A glutamate near the end of a helix stands out at this site, offering a binder both a charged side chain and backbone atoms for hydrogen bonding. It belongs to the target, a helix-turn-helix family protein from Pseudomonadota. The binder is a nanobody, numbered sequentially rather than by an antibody scheme. All structures and binding effects here are computed, not measured, and may be mistaken.

Target: MLIKQFGLAVRQLREGRGWSQERLAEAADLNRSFIGEIERGVATPSLLTIEKLAGALGIGLAGLMERCELALAE

Starting nanobody: EVQLVESGGGLVQPGGSLRLSCAASGGTIGNDDIGWFRQAPGKEREFVAAIFPRLRFTAYADSVKGRFTISADNSKNTAYLQMNSLKPEDTAVYYCAKILPGSKYDWGQGTLVTVSS

Backbone model:
Amino acid sequence: MLIKQFGLAVRQLREGRGWSQERLAEAADLNRSFIGEIERGVATPSLLTIEKLAGALGIGLAGLMERCELALAE
Amino acid sequence: EVQLVESGGGLVQPGGSLRLSCAASGGTIGNDDIGWFRQAPGKEREFVAAIFPRLRFTAYADSVKGRFTISADNSKNTAYLQMNSLKPEDTAVYYCAKILPGSKYDWGQGTLVTVSS
């Protein structure tokens, strides 16, 4: 499911930076508990939320979506 | 458990280059996510760069973008950090880490990089 794939990609990118969920939330200007829900695949992020996450993780919006596809293939 | 050993640190002048190596033993780095981090005296360990082979992506801290390049060579079971245009503020102990699920990390012992005239 795309929502779970997205959450996994976000988590992998965040963990690769050595960041806590709080650190990512601060960088993306989002609520920490919302980051947790996104990573677990239980929240559906808006396009704006996805853009904020992509920016904080240093990847383009299109790039983040492409990475979601690769996470599934594994 | 994989053991990671960093090497390649040393003293270099501003504007110089160094290549750090992160050699793995007791297992392979394979498609594992590998990161480079650094810790300057009196500061917390900070992210420098990471490679995500399964995502075909590399990430960099803003302070090093355009100057540092992370790579991996599975045939040598080694990850690398190429550091160009070094600045005094890059002075730190550099650590590589295998990034594990659940915000867990297998850390190397570190290699000192000193950028000074």
């Amino acid at each position: 499911m795309l929502i779970k794939q997205f959450g996994l990609a976000v988590r992998q990118l965040r963990e690769g930076r050595g960041w806590s969920q709080e650190r990512l939330a601060e960088a993306a200007d989002l609520n920490r508990s919302f980051i947790g829900e996104i990573e677990r695949g239980v929240a559906t992020p808006s396009l704006l939320t996805i853009e904020k996450l992509a920016g904080a993780l240093g990847i383009g919006l299109a790039g983040l979506m492409e990475r979601c596809e690769l996470a599934l293939a594994e | 458990e994989v053991q990671l050993v960093e090497s390649g640190g040393g003293l270099v002048q501003p504007g110089g280059s160094l290549r750090l190596s992160c050699a793995a033993s007791g297992g392979t780095i394979g498609n594992d996510d590998i990161g480079w981090f650094r810790q300057a005296p009196g500061k917390e360990r900070e992210f420098v760069a990471a490679i995500f082979p399964r995502l075909r992506f590399t990430a960099y801290a803003d302070s090093v973008k355009g100057r540092f390049t992370i790579s991996a060579d599975n045939s040598k079971n080694t990850a690398y950090l190429q550091m160009n245009s070094l600045k005094p503020e890059d002075t730190a102990v550099y650590y590589c880490a295998k990034i594990l699920p659940g915000s867990k990390y297998d850390w190397g012992q570190g290699t000192l990089v000193t950028v000074s005239s």

Initially, the nanobody's CDR3 meets target R14 and E15, its framework covers target G16 to G18, and its CDR2 lies against target L13, I59 and R67. Every replacement is in the nanobody, and each mutant is built on the incumbent, the best design so far.

## Mutant 1

As a result of D33N/K104R, predicted affinity is gained. In CDR1, D33 has no steady contact, whereas N33 hydrogen-bonds to target Q12, and nanobody L55 adds packing on target Q12 and L70. Neither lysine nor arginine at 104 engages the target steadily. The new amide is a plausible cause, though untested alone. This mutant becomes the incumbent.

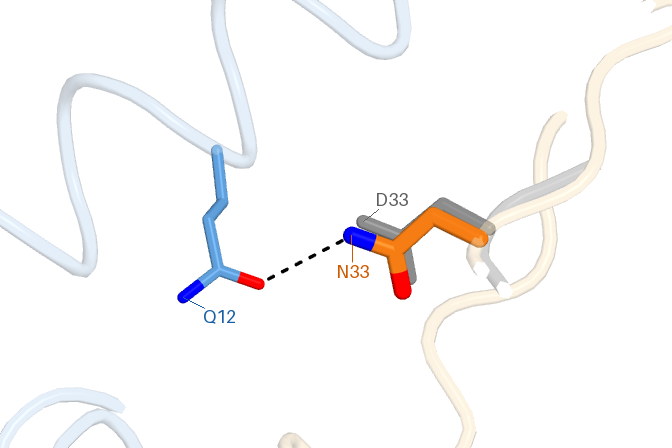
D33N beside target Q12, with the old side chain gray, the new one orange and target residues blue. Throughout, dashed lines are the polar contacts of just the one model drawn; some don't hold up in repeat predictions, and the text doesn't count them.

## Mutant 2

Variant L55W is predicted to be affinity-lowering. In CDR2, L55 packs against target Q12, L13, L70 and A71, and its backbone hydrogen-bonds to target R67. Tryptophan yields no reliable pose, perhaps because its indole is too bulky for this space between helices.

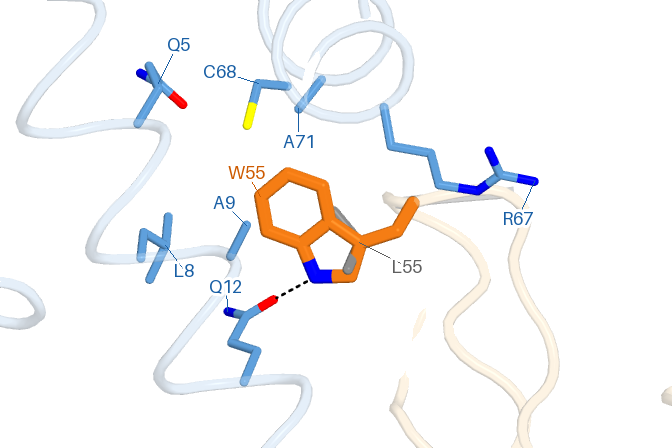
L55W with target Q12, R67 and A71.

## Mutant 3

Against the incumbent, L55F/F57Y loses on predicted affinity. F55 keeps the backbone bond and reaches target A9 and R67, but leaves L70 and A71. Y57, also in CDR2, keeps the phenylalanine's partners, target L13, I59 and R67. Nanobody Y105 slips off target G18.

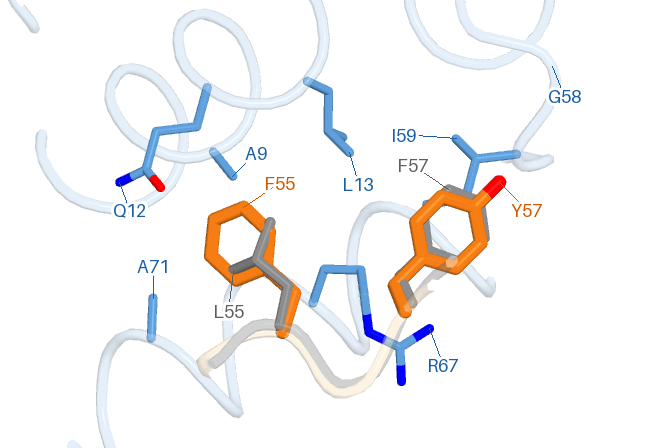
L55F/F57Y with target A9, L13, I59 and R67.

## Mutant 4

The F57G/Y105F variant shows much poorer predicted binding, and cannot be placed with confidence. Glycine removes the ring covering target L13 and I59, while phenylalanine lacks the hydroxyl that CDR3's Y105 offers to the target E15 backbone. Either loss could matter.

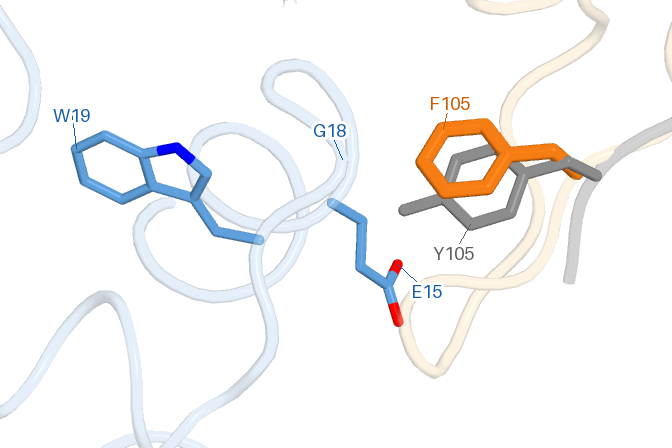
Y105F, laid onto the earlier pose, with target E15, G18 and W19.

## Mutant 5

Swapping in G102F is expected to leave a far weaker binder. G102 in CDR3 bonds through its backbone to target E15, and with phenylalanine no dependable pose emerges. The loop may need glycine's small size or backbone freedom.

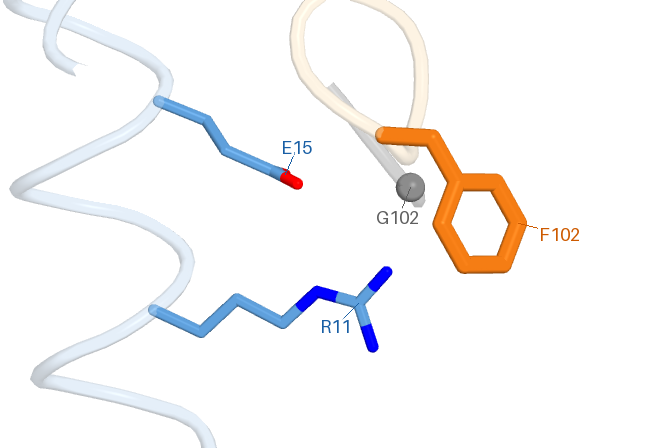
G102F with target R11 and E15.

## Mutant 6

With S103G, much predicted affinity is lost. In CDR3, S103 hydrogen-bonds to target R14 and E15, and also reaches E15 through its backbone. Glycine leaves the pose uncertain, suggesting that a polar side chain helps anchor the loop.

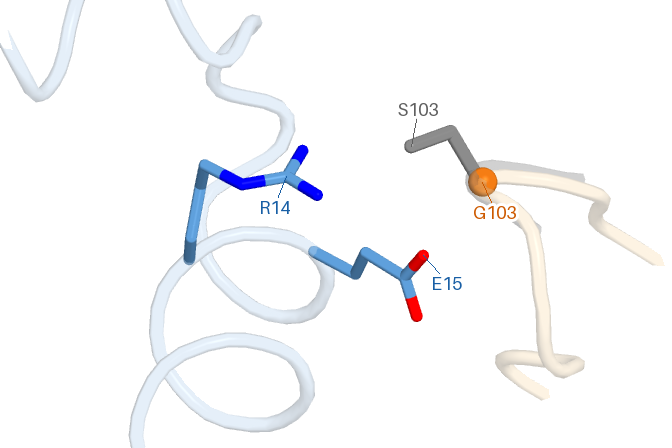
S103G with target R14 and E15.

## Mutant 7

Variant F57L/S103K is modelled as strongly affinity-lowering, with no trustworthy pose. Leucine replaces the ring on target L13 and I59. Lysine puts a long, positive side chain where serine bonds to target R14, which may repel it.

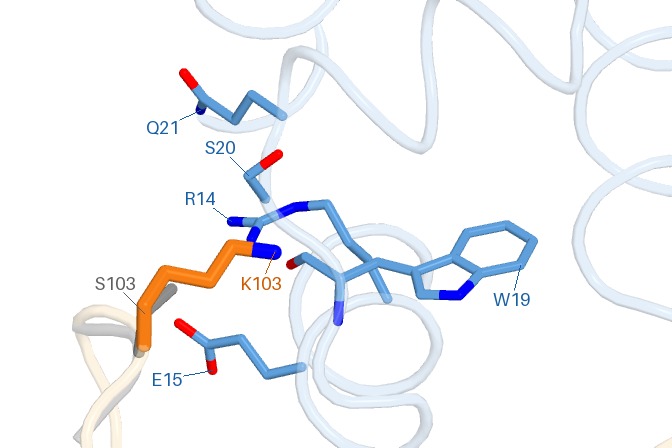
S103K, laid onto the earlier pose, with target R14, E15 and W19.

## Mutant 8

F57L alone loses to the incumbent on predicted affinity. Leucine still touches target L13 and R67 but misses I59. Nanobody L55 trades target L70 and A71 for A9, and nanobody R56 leaves L70, while nanobody Y60 gains a backbone bond to target R17. An aromatic ring seems to seat CDR2 better. The loss is milder than in mutant 7, implicating S103K there.

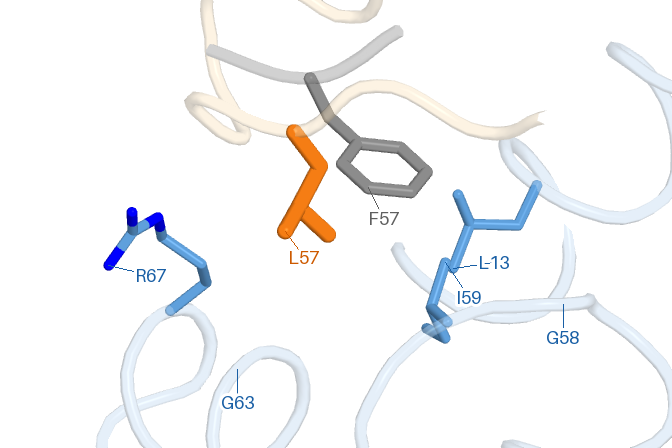
F57L with target L13, I59 and R67.

## Mutant 9

The S103G/Y105A variant shows far poorer computed binding and no settled pose. It strips away both the serine that bonds to target R14 and E15 and the tyrosine lying on target E15 and G18. S103G is already very costly alone, so the alanine's share is unclear.

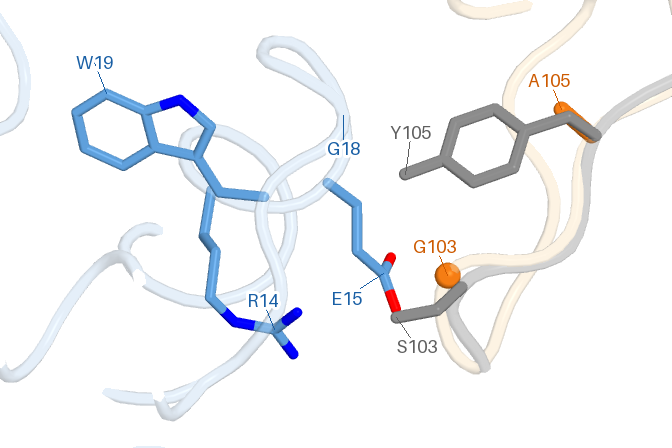
S103G/Y105A, laid onto the earlier pose, with target R14, E15 and G18.

## Mutant 10

Swapping in F57Y should, by prediction, give a stronger binder. Tyrosine packs on target L13, I59 and R67 just as phenylalanine does, so the contacts do not explain the gain. The result does point to L55F as the liability in mutant 3. Y57 joins the incumbent.

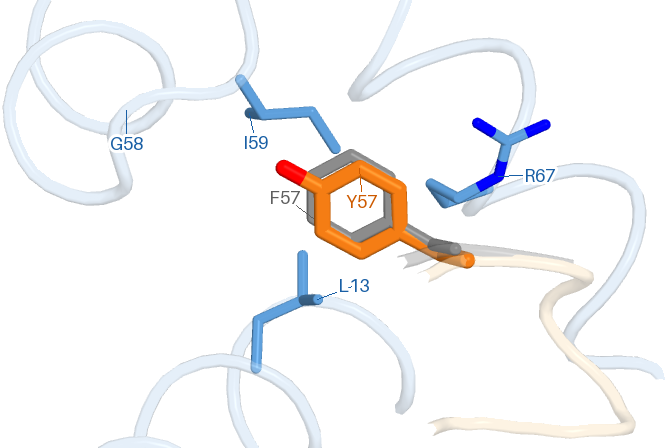
F57Y with target L13, I59 and R67.

## Mutant 11

As a result of R54I/L55D, predicted affinity falls sharply, and no convincing pose remains. R54 in CDR2 only grazes target L70, whereas L55 nestles among target Q12, L13, R67, L70 and A71. A carboxylate in that largely nonpolar space is the likelier problem, though the replacements are not separated.

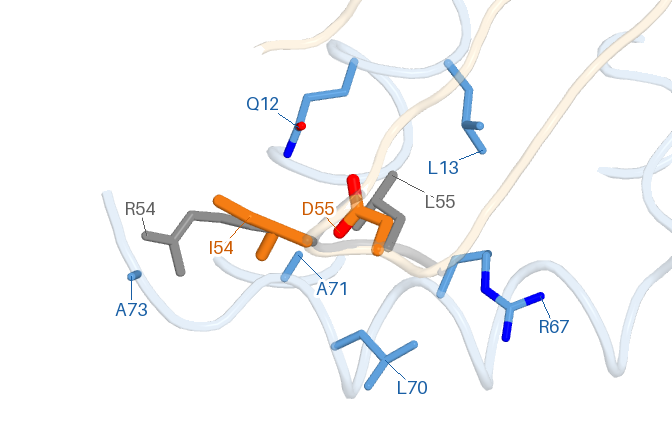
R54I/L55D, laid onto the earlier pose, with target L13, R67, L70 and A71.

## Mutant 12

Variant F52L/I99N is predicted to be strongly affinity-lowering. In CDR2, L52 keeps target L13 and G16 but gives up the ring's contact with Q12. In CDR3, N99 only brushes target E15 and G16, where isoleucine packs. The nanobody also loses its N33 bond to target Q12 and some framework packing, although its Y57 gains bonds to target R17 and the target L57 backbone. Glycine leaves the helix surface exposed, and these side chains probably cover it less well.

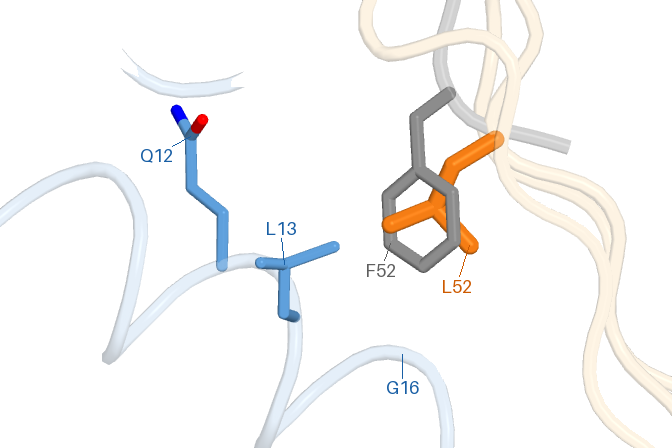
F52L with target Q12, L13 and G16.

## Mutant 13

Against the incumbent, R54V/S103N wins on predicted affinity. V54 packs on target L72, in place of arginine's glancing touch on L70. N103 gives up serine's side-chain bond to target E15, keeps the bond to R14 and the backbone bond to E15, and reaches the target W19 backbone. Nonpolar packing and the longer amide may both help. Both pass into the incumbent.

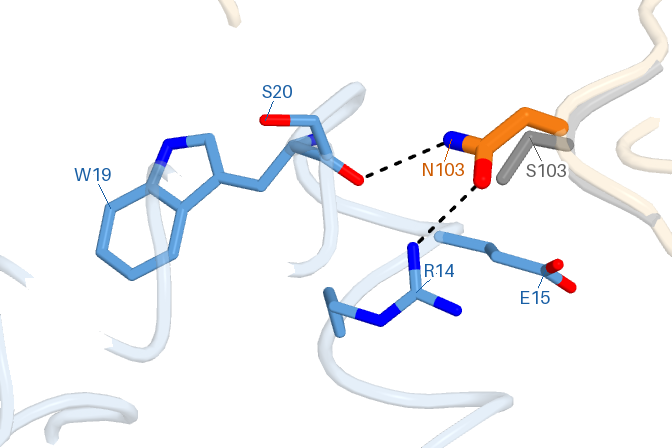
S103N with target R14, E15 and W19.

## Mutant 14

The Y57T/G102E variant shows much poorer modelled binding. Threonine retains only target R67, abandoning L13 and I59. E102 preserves the backbone bond to target E15 but brings a like charge close to it. Lost packing and repulsion are both possible causes.

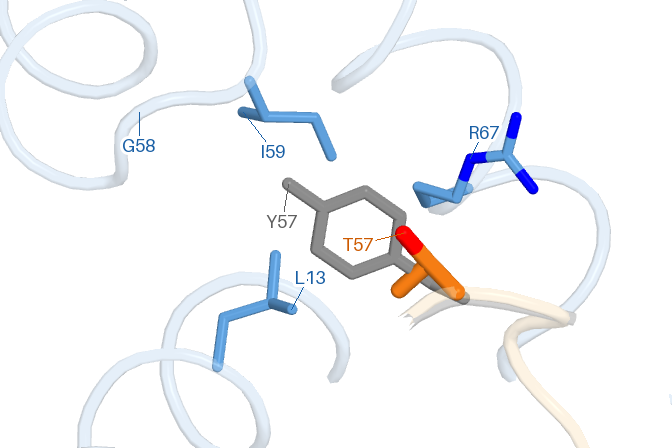
Y57T with target L13, I59 and R67.

## Mutant 15

Swapping in N33H/I99Y is expected to weaken binding greatly, and the pose becomes unreliable. Histidine replaces the amide bonded to target Q12, and tyrosine replaces the isoleucine on target E15 and G16. Either ring might crowd the helix.

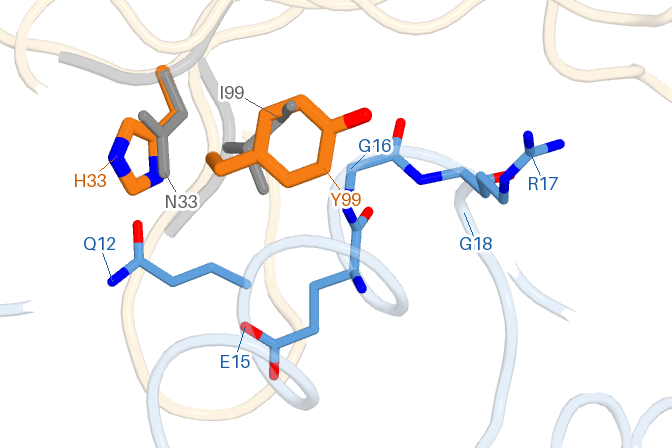
N33H/I99Y, laid onto the earlier pose, with target Q12, E15 and G16.

## Mutant 16

With N33F, predicted affinity drops steeply, and no clear pose is found. Phenylalanine cannot reproduce asparagine's hydrogen bond to target Q12 and is much larger, so this position appears to prefer a compact amide.

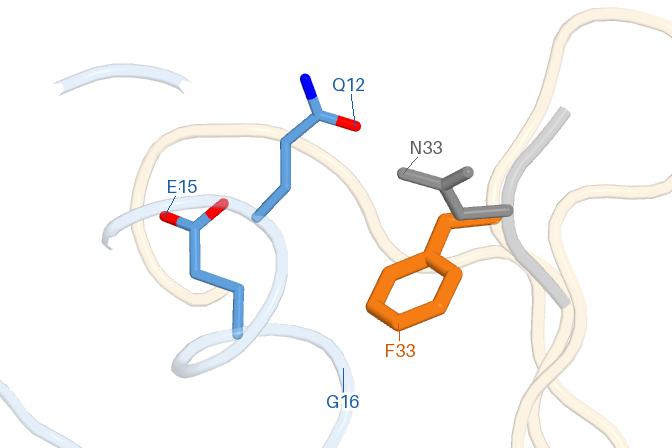
N33F, laid onto the earlier pose, with target Q12, E15 and G16.

## Mutant 17

Variant N33D/L55S is computed to be strongly affinity-lowering, without a credible pose. It restores the aspartate that initially has no steady contact, and shrinks the leucine that packs on target Q12, L13, R67 and A71. Both the Q12 hydrogen bond and nonpolar packing are probably lost.

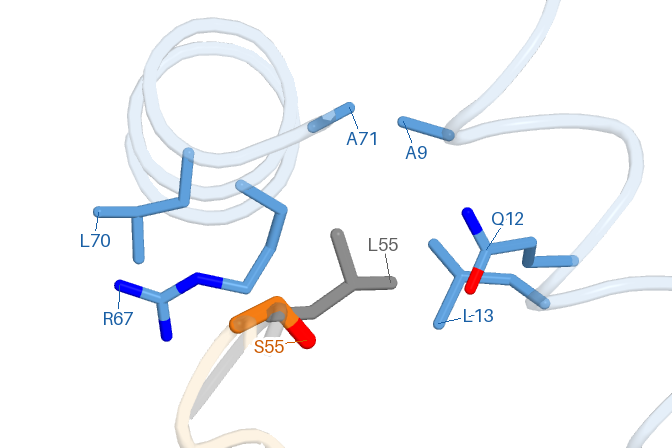
L55S, laid onto the earlier pose, with target Q12, L13, R67 and A71.

## What the target wants

The best design is mutant 13, carrying D33N/R54V/F57Y/S103N/K104R. Its interface is modelled with confidence, and its predicted binding is far better than the starting nanobody's.

Final nanobody: EVQLVESGGGLVQPGGSLRLSCAASGGTIGNDNIGWFRQAPGKEREFVAAIFPVLRYTAYADSVKGRFTISADNSKNTAYLQMNSLKPEDTAVYYCAKILPGNRYDWGQGTLVTVSS

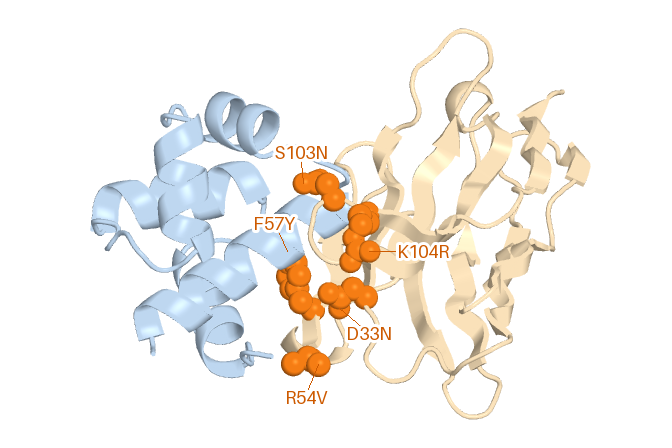
The final complex, with the target pale blue, the nanobody pale orange and side chains that differ from the start as orange spheres.

Around target L13, I59 and R67, the predictions favor well-fitted hydrophobic packing from CDR2: leucine at 55 and an aromatic ring, preferably tyrosine, at 57. Around target Q12, R14 and E15, they favor compact, neutral hydrogen-bonding groups, with asparagine at nanobody positions 33 and 103 and glycine at 102. The best design also keeps F52 and I99 over target G16, Y105 at the target E15 backbone, and framework F37 and F47 against target R17, and places V54 on target L72. None of these is tested alone.

The predictions argue against large rings at nanobody positions 33, 55 and 102, and against removing the ring at 57 or the side chain at 103. Charged replacements at 55, 102 and 103, and small polar ones at 55 and 57, also look unfavorable, though each appears only alongside another change.